# Recognizing a helix of small side chains on a fimbrial protein

A surface rich in alanine, serine and proline gives a binder little to grip. Its side chains are short, so a partner must fit closely and find polar contacts among hydroxyl groups, exposed backbone and scattered charges. This was the problem posed by a helix and its neighbouring loops on the fimbrial protein of *Pseudomonas aeruginosa*.

Target sequence: EGTAFARSEGASALASVNPLKTTVEEALSRGWSVKSGTGTEDATKKEVPLGVAADANKLGTIALKPDPADGTADITLTFTMGGAGPKNKGKIITLTRTAADGLWKCKSDQDPQFIPKGCS

Starting binder sequence: MSEEKRRRVEELERIFDAVIEALTELYLELRRRVGPENAAELFRDFISGVGIAVAIYRYLASQ

Predicted structure:
């Protein structure tokens, strides 16, 4: 029961950042950068916003690093579970795109039994 | 937990994962069609859907 709550928080946190990989890749495929926040594309700067508010999920906060990111360095999308229950409070799910090969990996500092599928 | 309950929880988890994946696919498709100017509102709607799925999963998994 308590395990199901903590596992579902991990799944919700991952769901908040996992789709943003697509937004990042779409911007980079155009030769554009991605930046945090909402709003419209800026064709002069060649920037695409992530299109999400950092606090859209009450469970925590979304962050992009570097901001903006043009793909020449590794990119991270993080979800910090500041609003989670005691087993996950303050834990972080990190999606990292390695610049050299464009591959994404998910890591989590949650206790192992709560880490969502697709992360380690 | 009994083996029957374990199998039920595993099946619920599989269904839950599939629901999250489907919601994600719908969000990405809608975002592509409407563009970035509406993306923040769509994302909040997506997160609300995830929250409902989580609530249902938690209830069913606790029985």
């Amino acid at each position: 029961e308590g395990t199901a709550f903590a596992r579902s928080e991990g799944a919700s946190a991952l769901a908040s950042v996992n789709p943003l990989k697509t937004t990042v890749e779409e911007a980079l495929s155009r030769g554009w950068s991605v930046k945090s926040g909402t709003g419209t594309e800026d064709a002069t700067k060649k920037e695409v916003p992530l299109g999400v508010a950092a606090d859209a999920n009450k469970l925590g906060t979304i962050a992009l690093k570097p901001d903006p990111a043009d793909g020449t360095a590794d990119i991270t999308l993080t979800f910090t579970m500041g609003g989670a229950g005691p087993k996950n409070k303050g834990k972080i799910i990190t999606l990292t795109r390695t610049a050299a090969d464009g591959l994404w990996k998910c890591k989590s500092d949650q206790d192992p039994q709560f880490i969502p599928k697709g992360c380690s | 937990m009994s083996e029957e309950k374990r199998r039920r929880v595993e099946e619920l988890e599989r269904i839950f994962d599939a629901v999250i994946e489907a919601l994600t696919e719908l969000y990405l498709e809608l975002r592509r069609r409407v563009g970035p100017e509406n993306a923040a509102e769509l994302f909040r709607d997506f997160i609300s859907g995830v929250g409902i799925a989580v609530a249902i999963y938690r209830y069913l998994a606790s029985q």

The 63-residue minibinder met the target with two helices. Its first followed the target helix from around Ala11 to Thr23, while its second reached from the target loops at Thr38 and Gly51 back to the target's Phe5.

Each step below introduced one or two mutations into the template, meaning the best binder design up to that point. All structures and binding outcomes described here came from computation, and none was measured.

## Contacts along the target helix

Step 1 combined Phe16→Arg + Tyr57→His. In the template, Phe16 lay against the target's Ala11 and Tyr57 against its Ser8. The pair was predicted to be very harmful, and no reliable complex emerged. A charge placed beside an alanine methyl group may have been costly, but the two effects could not be separated.

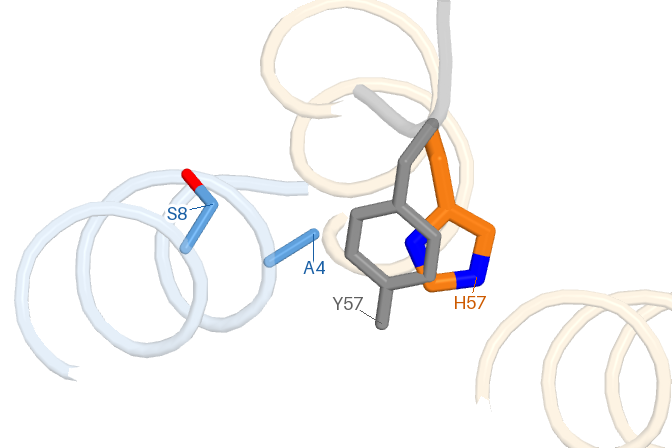
Tyr57→His laid onto the template's pose near target Ala4 and Ser8, with the old side chain gray, the new one orange and target residues blue. In every panel, a dashed line is a polar contact in that particular model; some don't hold up in repeat predictions, and the text doesn't count them.

Step 2, Arg58→Glu, reversed the charge of a residue that rested on target Phe5 and hydrogen-bonded to its backbone and to target Ser8. The variant was predicted to bind worse. Glutamate still touched both residues and bonded to Ser8, but the backbone bond disappeared, as did binder Tyr57's contact with Ser8. A carboxylate cannot donate to a backbone carbonyl, which may explain the decline. Gains elsewhere, including a salt bridge from binder Arg32 to target Glu26, apparently did not compensate.

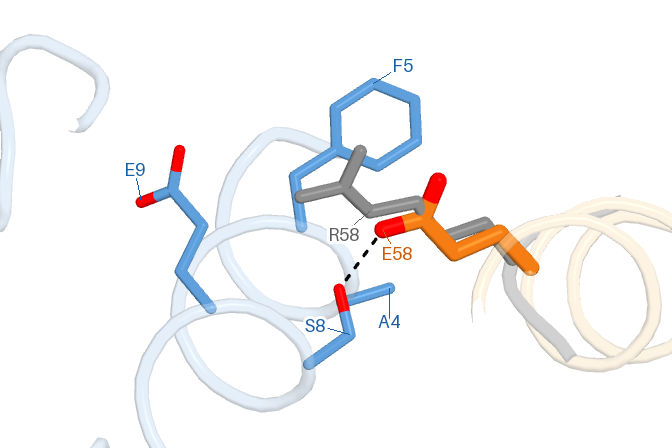
Arg58→Glu beside target Ala4, Phe5, Ser8 and Glu9.

Step 3 changed the first helix with Ile20→Tyr + Arg31→Tyr. Ile20 only grazed target Ala15, whereas Arg31 lay on target Thr23 and bonded to the backbone of target Leu50. Together the mutations were predicted to be strongly deleterious. No dependable pose remained to show whether one ring or both fitted poorly.

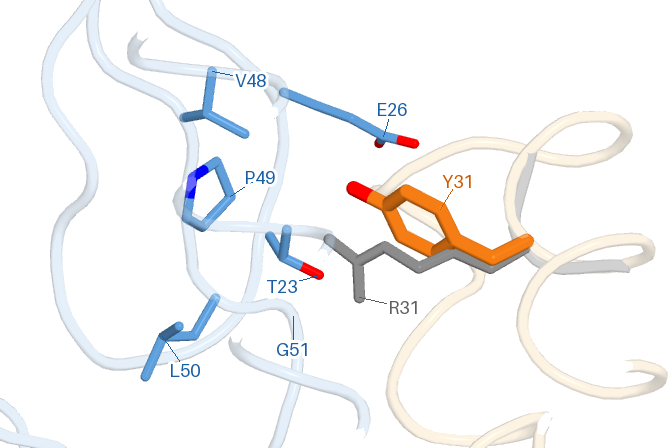
Arg31→Tyr laid onto the template's pose near target Thr23, Glu26 and Leu50.

In step 4, Arg31→His alone altered that link between the target's helix and loop. This design was predicted to bind far worse. Histidine merely brushed target Glu26, and the binder shifted: its Thr24 left target Pro19, and its Ala39 and Ala40 lost their hold on target Gly51. Histidine probably lacked the reach and steady positive charge that suited this position.

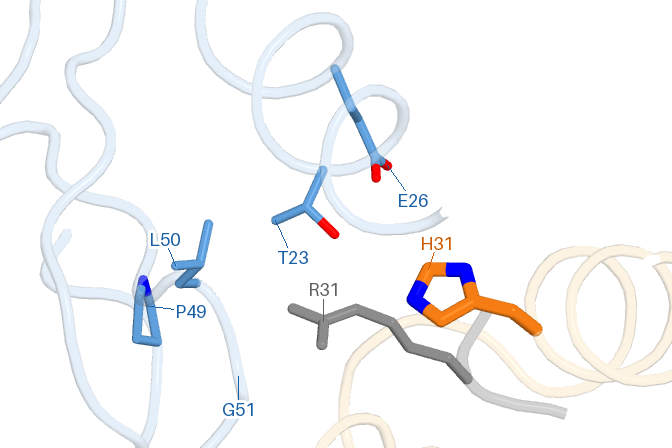
Arg31→His with target Thr23, Glu26 and the loop from Pro49 to Gly51.

Step 5, Arg58→Pro, returned to the arginine facing target Phe5 and Ser8. Proline was predicted to be severely harmful, leaving the binding arrangement uncertain. It offers no hydrogen-bond donor, and it may also have distorted the end of the second helix.

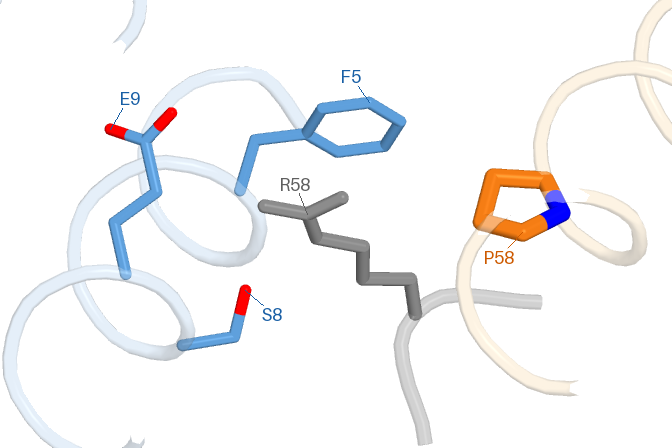
Arg58→Pro laid onto the template's pose near target Phe5, Ser8 and Glu9.

One turn earlier on that helix, Val54 touched target Ser8. Step 6 introduced Val54→His, and the resulting design was predicted to bind much worse. It could not be placed reliably, perhaps because a larger, polar ring was hard to accommodate where the helices approached closely.

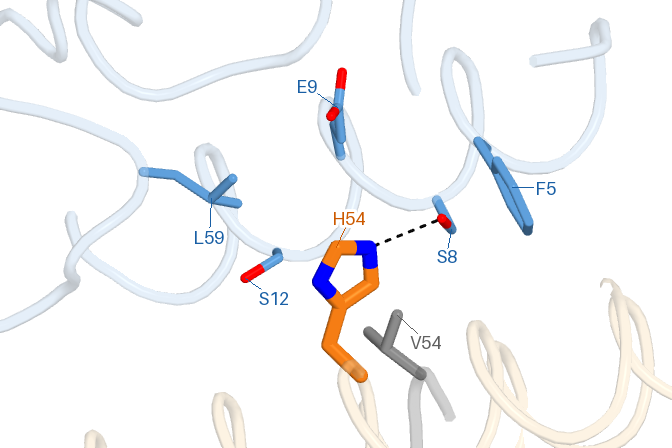
Val54→His among target Phe5, Ser8, Glu9 and Ser12.

Step 7, Tyr27→Leu, replaced a ring that lay against target Pro19. The change was predicted to be highly deleterious and gave no convincing complex. Aromatic faces associate favourably with proline rings, so leucine's hydrophobicity alone may have been an inadequate substitute.

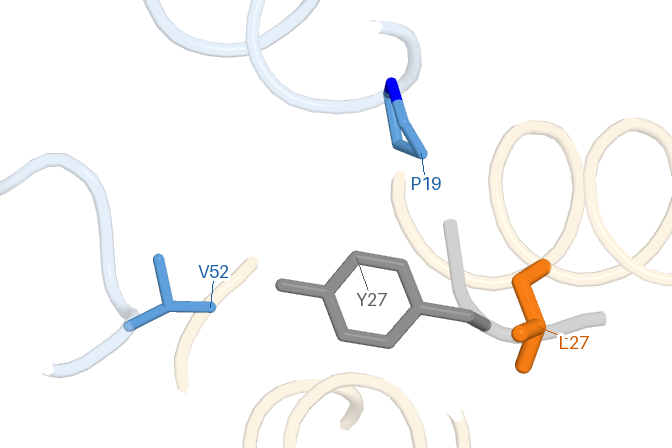
Tyr27→Leu beside target Pro19 and Val52.

## The charged margins

Step 8 joined Asp17→Met + Arg58→Val. Asp17 had formed a salt bridge with target Lys117, while Arg58 engaged target Phe5 and Ser8. The double mutant was predicted to bind far worse and had no trustworthy pose. Neither nonpolar replacement could reproduce the original polar bonds, although each one's share of the loss was unknown.

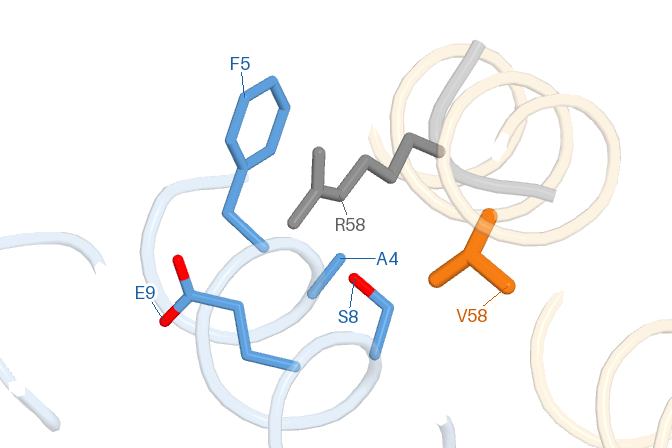
Arg58→Val laid onto the template's pose near target Phe5, Ser8 and Glu9.

Binder Arg44 paired with Asp55 and leaned on Ala56 in a target loop. Arg44→Met, in step 9, was predicted to be very harmful, with no well-defined complex. Methionine preserves a long, flexible chain, which suggested that the missing charged, hydrogen-bonding tip mattered.

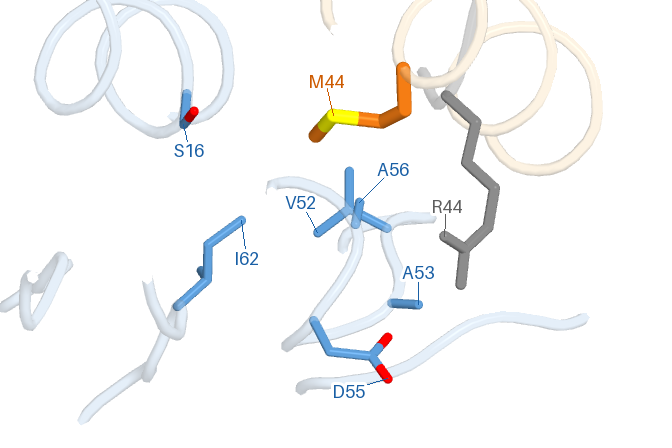
Arg44→Met laid onto the template's pose near target Val52, Asp55 and Ala56.

Step 10, Arg44→Leu + Tyr57→Arg, replaced the same loop-facing arginine along with the tyrosine on target Ser8. The combination was predicted to be strongly deleterious, and its contacts could not be assigned. Given step 9, losing Arg44 may have been enough. Preserving the net charge with an arginine elsewhere brought no rescue.

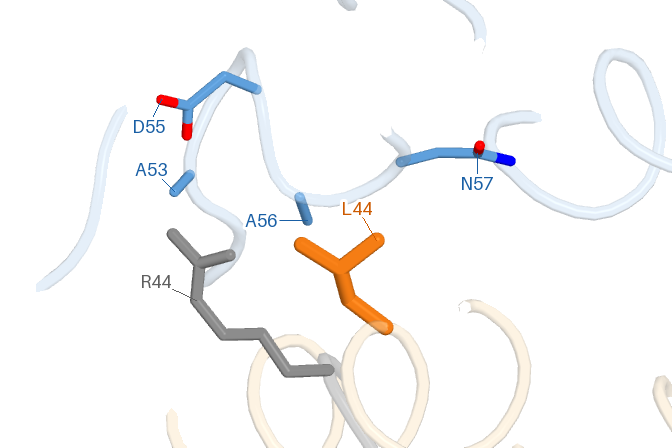
Arg44→Leu laid onto the template's pose near target Asp55, Ala56 and Asn57.

Step 11, Glu13→Asp, shortened a first-helix side chain that made only glancing contact with target Arg7. The mutation was predicted to be helpful and entered the template. Asp13 now nestled against Arg7 and formed a salt bridge with it, while the bridge from binder Asp17 to target Lys117 lapsed. Since the charge was unchanged, better placement of the carboxylate was the likely advantage.

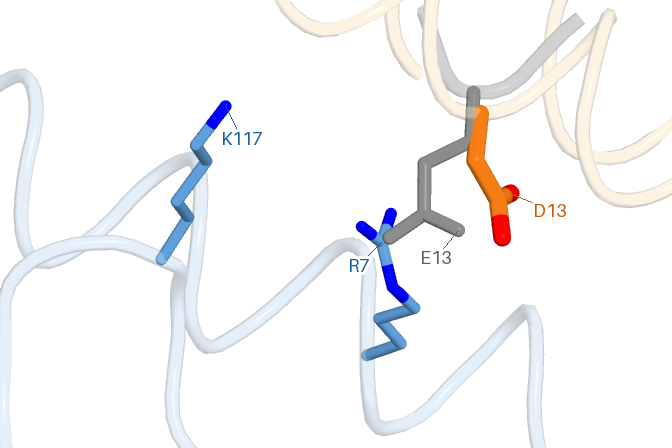
Glu13→Asp with target Arg7 and Lys117.

## The nonpolar centre

Step 12, Phe46→Tyr, added a hydroxyl to the second-helix ring covering target Ala15 and Pro19. It was predicted to be neutral, and the template kept phenylalanine. Tyrosine preserved the packing and added a hydrogen bond to the backbone of Ala15. That bond may only have repaid the cost of removing the hydroxyl from water.

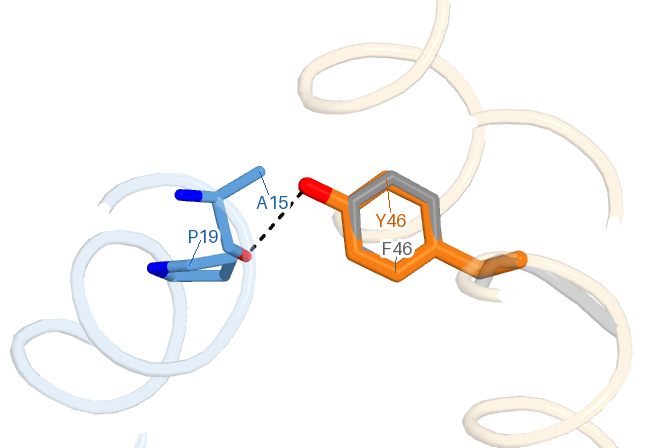
Phe46→Tyr beside target Ala15 and Pro19.

Step 13 paired Phe16→Gln + Arg58→His, changing the ring on target Ala11 and the arginine at target Phe5 and Ser8. The variant was predicted to bind much worse, and its position on the target was unresolved. Greater polarity at 16 and shorter reach at 58 were both plausible causes.

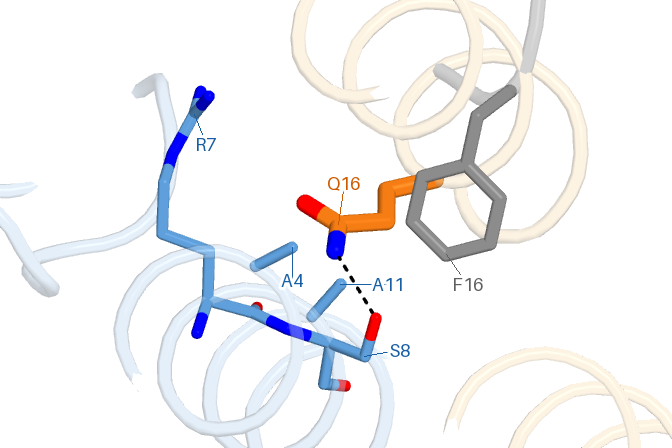
Phe16→Gln near target Ala4, Arg7, Ser8 and Ala11.

In step 14, Phe16→His changed only the ring against target Ala11. This was predicted to be severely harmful, again without a credible pose. Histidine is aromatic but considerably more polar than phenylalanine, and its nitrogens may have found no partners to replace water.

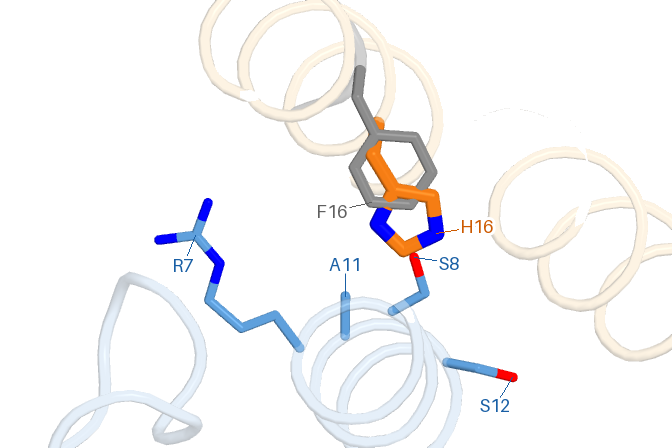
Phe16→His near target Arg7, Ser8, Ala11 and Ser12.

Step 15 introduced Phe43→Arg + Phe46→His. Phe43 sat among the target's Ser16, Val52, Ala56 and Ile62, next to Phe46 on target Ala15 and Pro19. The pair was predicted to be highly deleterious, and no reliable interface remained. Charged and polar groups probably suited this largely nonpolar patch poorly, though neither mutation was examined alone.

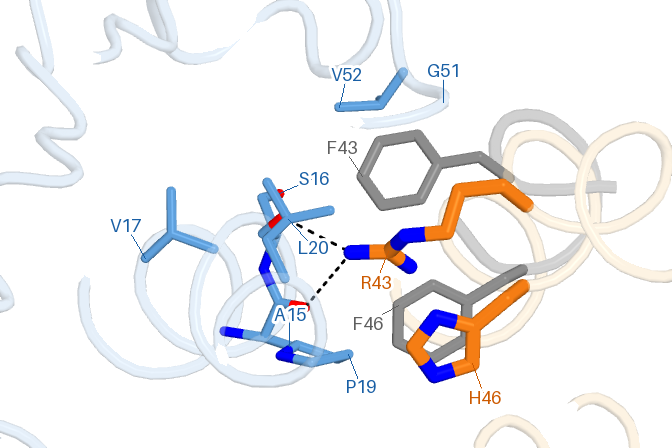
Phe43→Arg + Phe46→His with target Ala15, Ser16, Pro19 and Val52.

Binder Ile47 fitted against Ser16 of the target helix and Asn57 of the adjoining loop. With Ile47→Tyr in step 16, the design was predicted to bind far worse. Its pose was uncertain, but a long, rigid ring could well have crowded this junction.

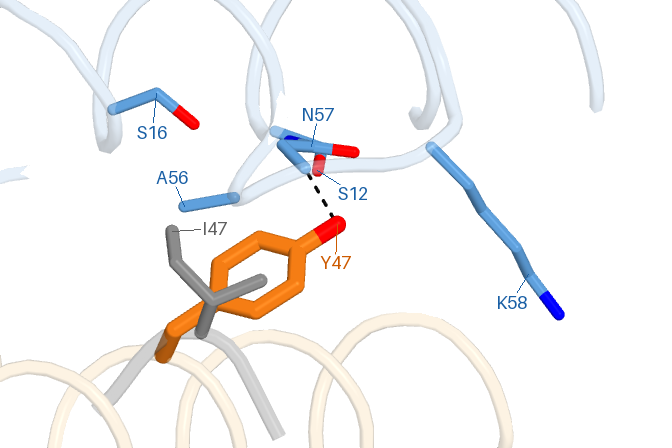
Ile47→Tyr among target Ser12, Ser16, Ala56 and Asn57.

Step 17, Phe16→Leu, exchanged the ring on target Ala11 for a branched aliphatic group. Leucine was predicted to be beneficial and joined Asp13 in the template. It touched target Ser8, while binder Ile20 took over the contact with Ala11 and binder Val50 settled against target Ala15. Binder Arg31 traded a hydrogen bond with target Thr23 for one with the backbone of target Pro49, and binder Val54 lost contact with Ser8. Set beside the polar replacements, this suggested that position 16 needed hydrophobicity, and that a smaller group let its neighbours fit more closely.

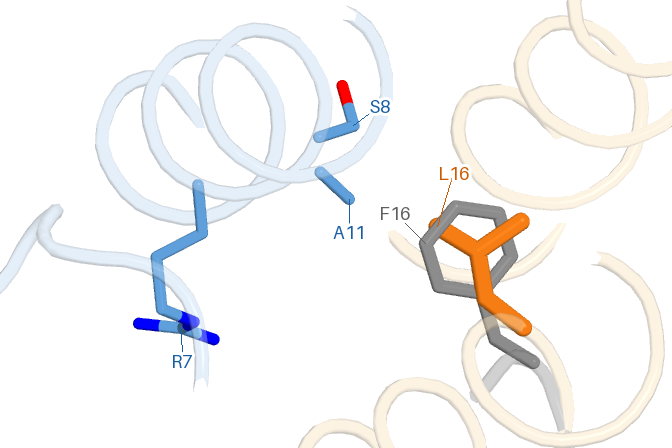
Phe16→Leu beside target Arg7, Ser8 and Ala11.

Step 18, Phe46→Ile, made a similar exchange over target Ala15 and Pro19. It was predicted to be very harmful and yielded no dependable complex. Because tyrosine had been tolerated, a broad six-membered ring probably provided coverage that isoleucine could not.

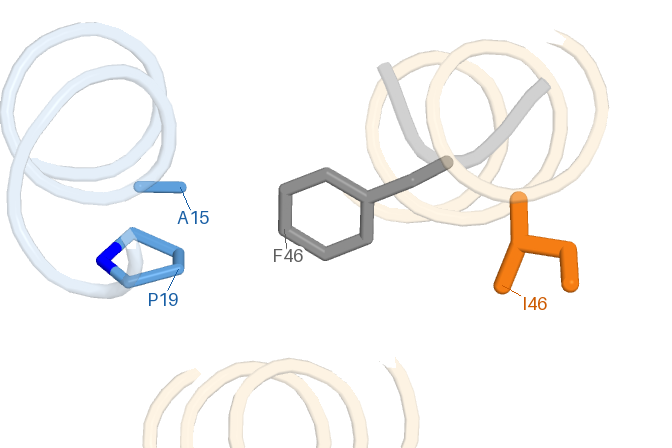
Phe46→Ile laid onto the template's pose near target Ala15 and Pro19.

## The ends of the binder's second helix

Step 19 combined Ala39→Asn + Ser62→Ala. Ala39 rested on target Gly51, and Ser62 scarcely reached target Glu1. The variant was predicted to bind better, and both mutations were kept. Asn39 hydrogen-bonded to the backbone of Gly51, whereas Ala62 made no lasting target contact. Binder Arg31 left the target's Thr23, Pro49 and Leu50 for a salt bridge with its Glu26, and binder Val54 returned to target Ser8. Bonding to glycine's accessible backbone was a plausible source of the gain, but neither mutation was isolated.

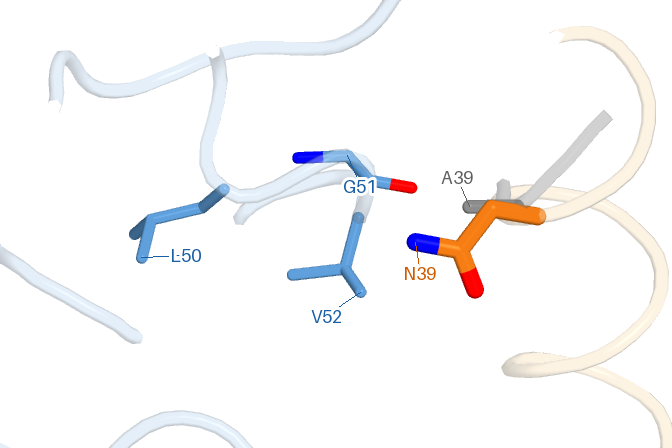
Ala39→Asn beside target Leu50, Gly51 and Val52.

## The assembled interface

The best design carried Glu13→Asp + Phe16→Leu + Ala39→Asn + Ser62→Ala. It was predicted to bind far better than the starting design, and its interface was modelled with confidence.

Final binder sequence: MSEEKRRRVEELDRILDAVIEALTELYLELRRRVGPENNAELFRDFISGVGIAVAIYRYLAAQ

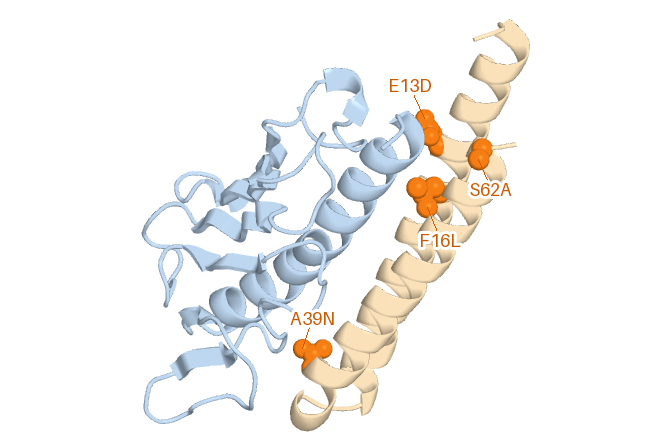
The whole final complex, with the target pale blue, the binder pale orange and the side chains that differ from the start as orange spheres.

The predictions favoured a closely fitted nonpolar centre on the binder. Tyr27 and either phenylalanine or tyrosine at 46 covered target Pro19, supported by binder Thr24 and Leu28, while Phe43 lay between the target's helix and loop. Aliphatic side chains suited the target's serines and alanines, as with binder Leu16, Ile20, Ile47, Val50 and Val54.

Around that centre, they favoured polar groups of suitable length: aspartate at 13 for target Arg7, which binder Asp17 also engaged in the final complex, arginine at 31 near target Glu26, and arginine at 58 for target Phe5 and Ser8. Arginine was also preferred at 44, although its salt bridge to target Asp55 was absent from the final model, so the contacts did not fully explain that preference. The backbone of target Gly51 was served by binder Asn39 and the backbone of binder Ala40.

The changes to avoid, on these predictions, were polar groups at 16, larger rings at 47 or 54, aliphatic replacements for the rings at 27 and 46, and loss of the arginines at 31, 44 and 58.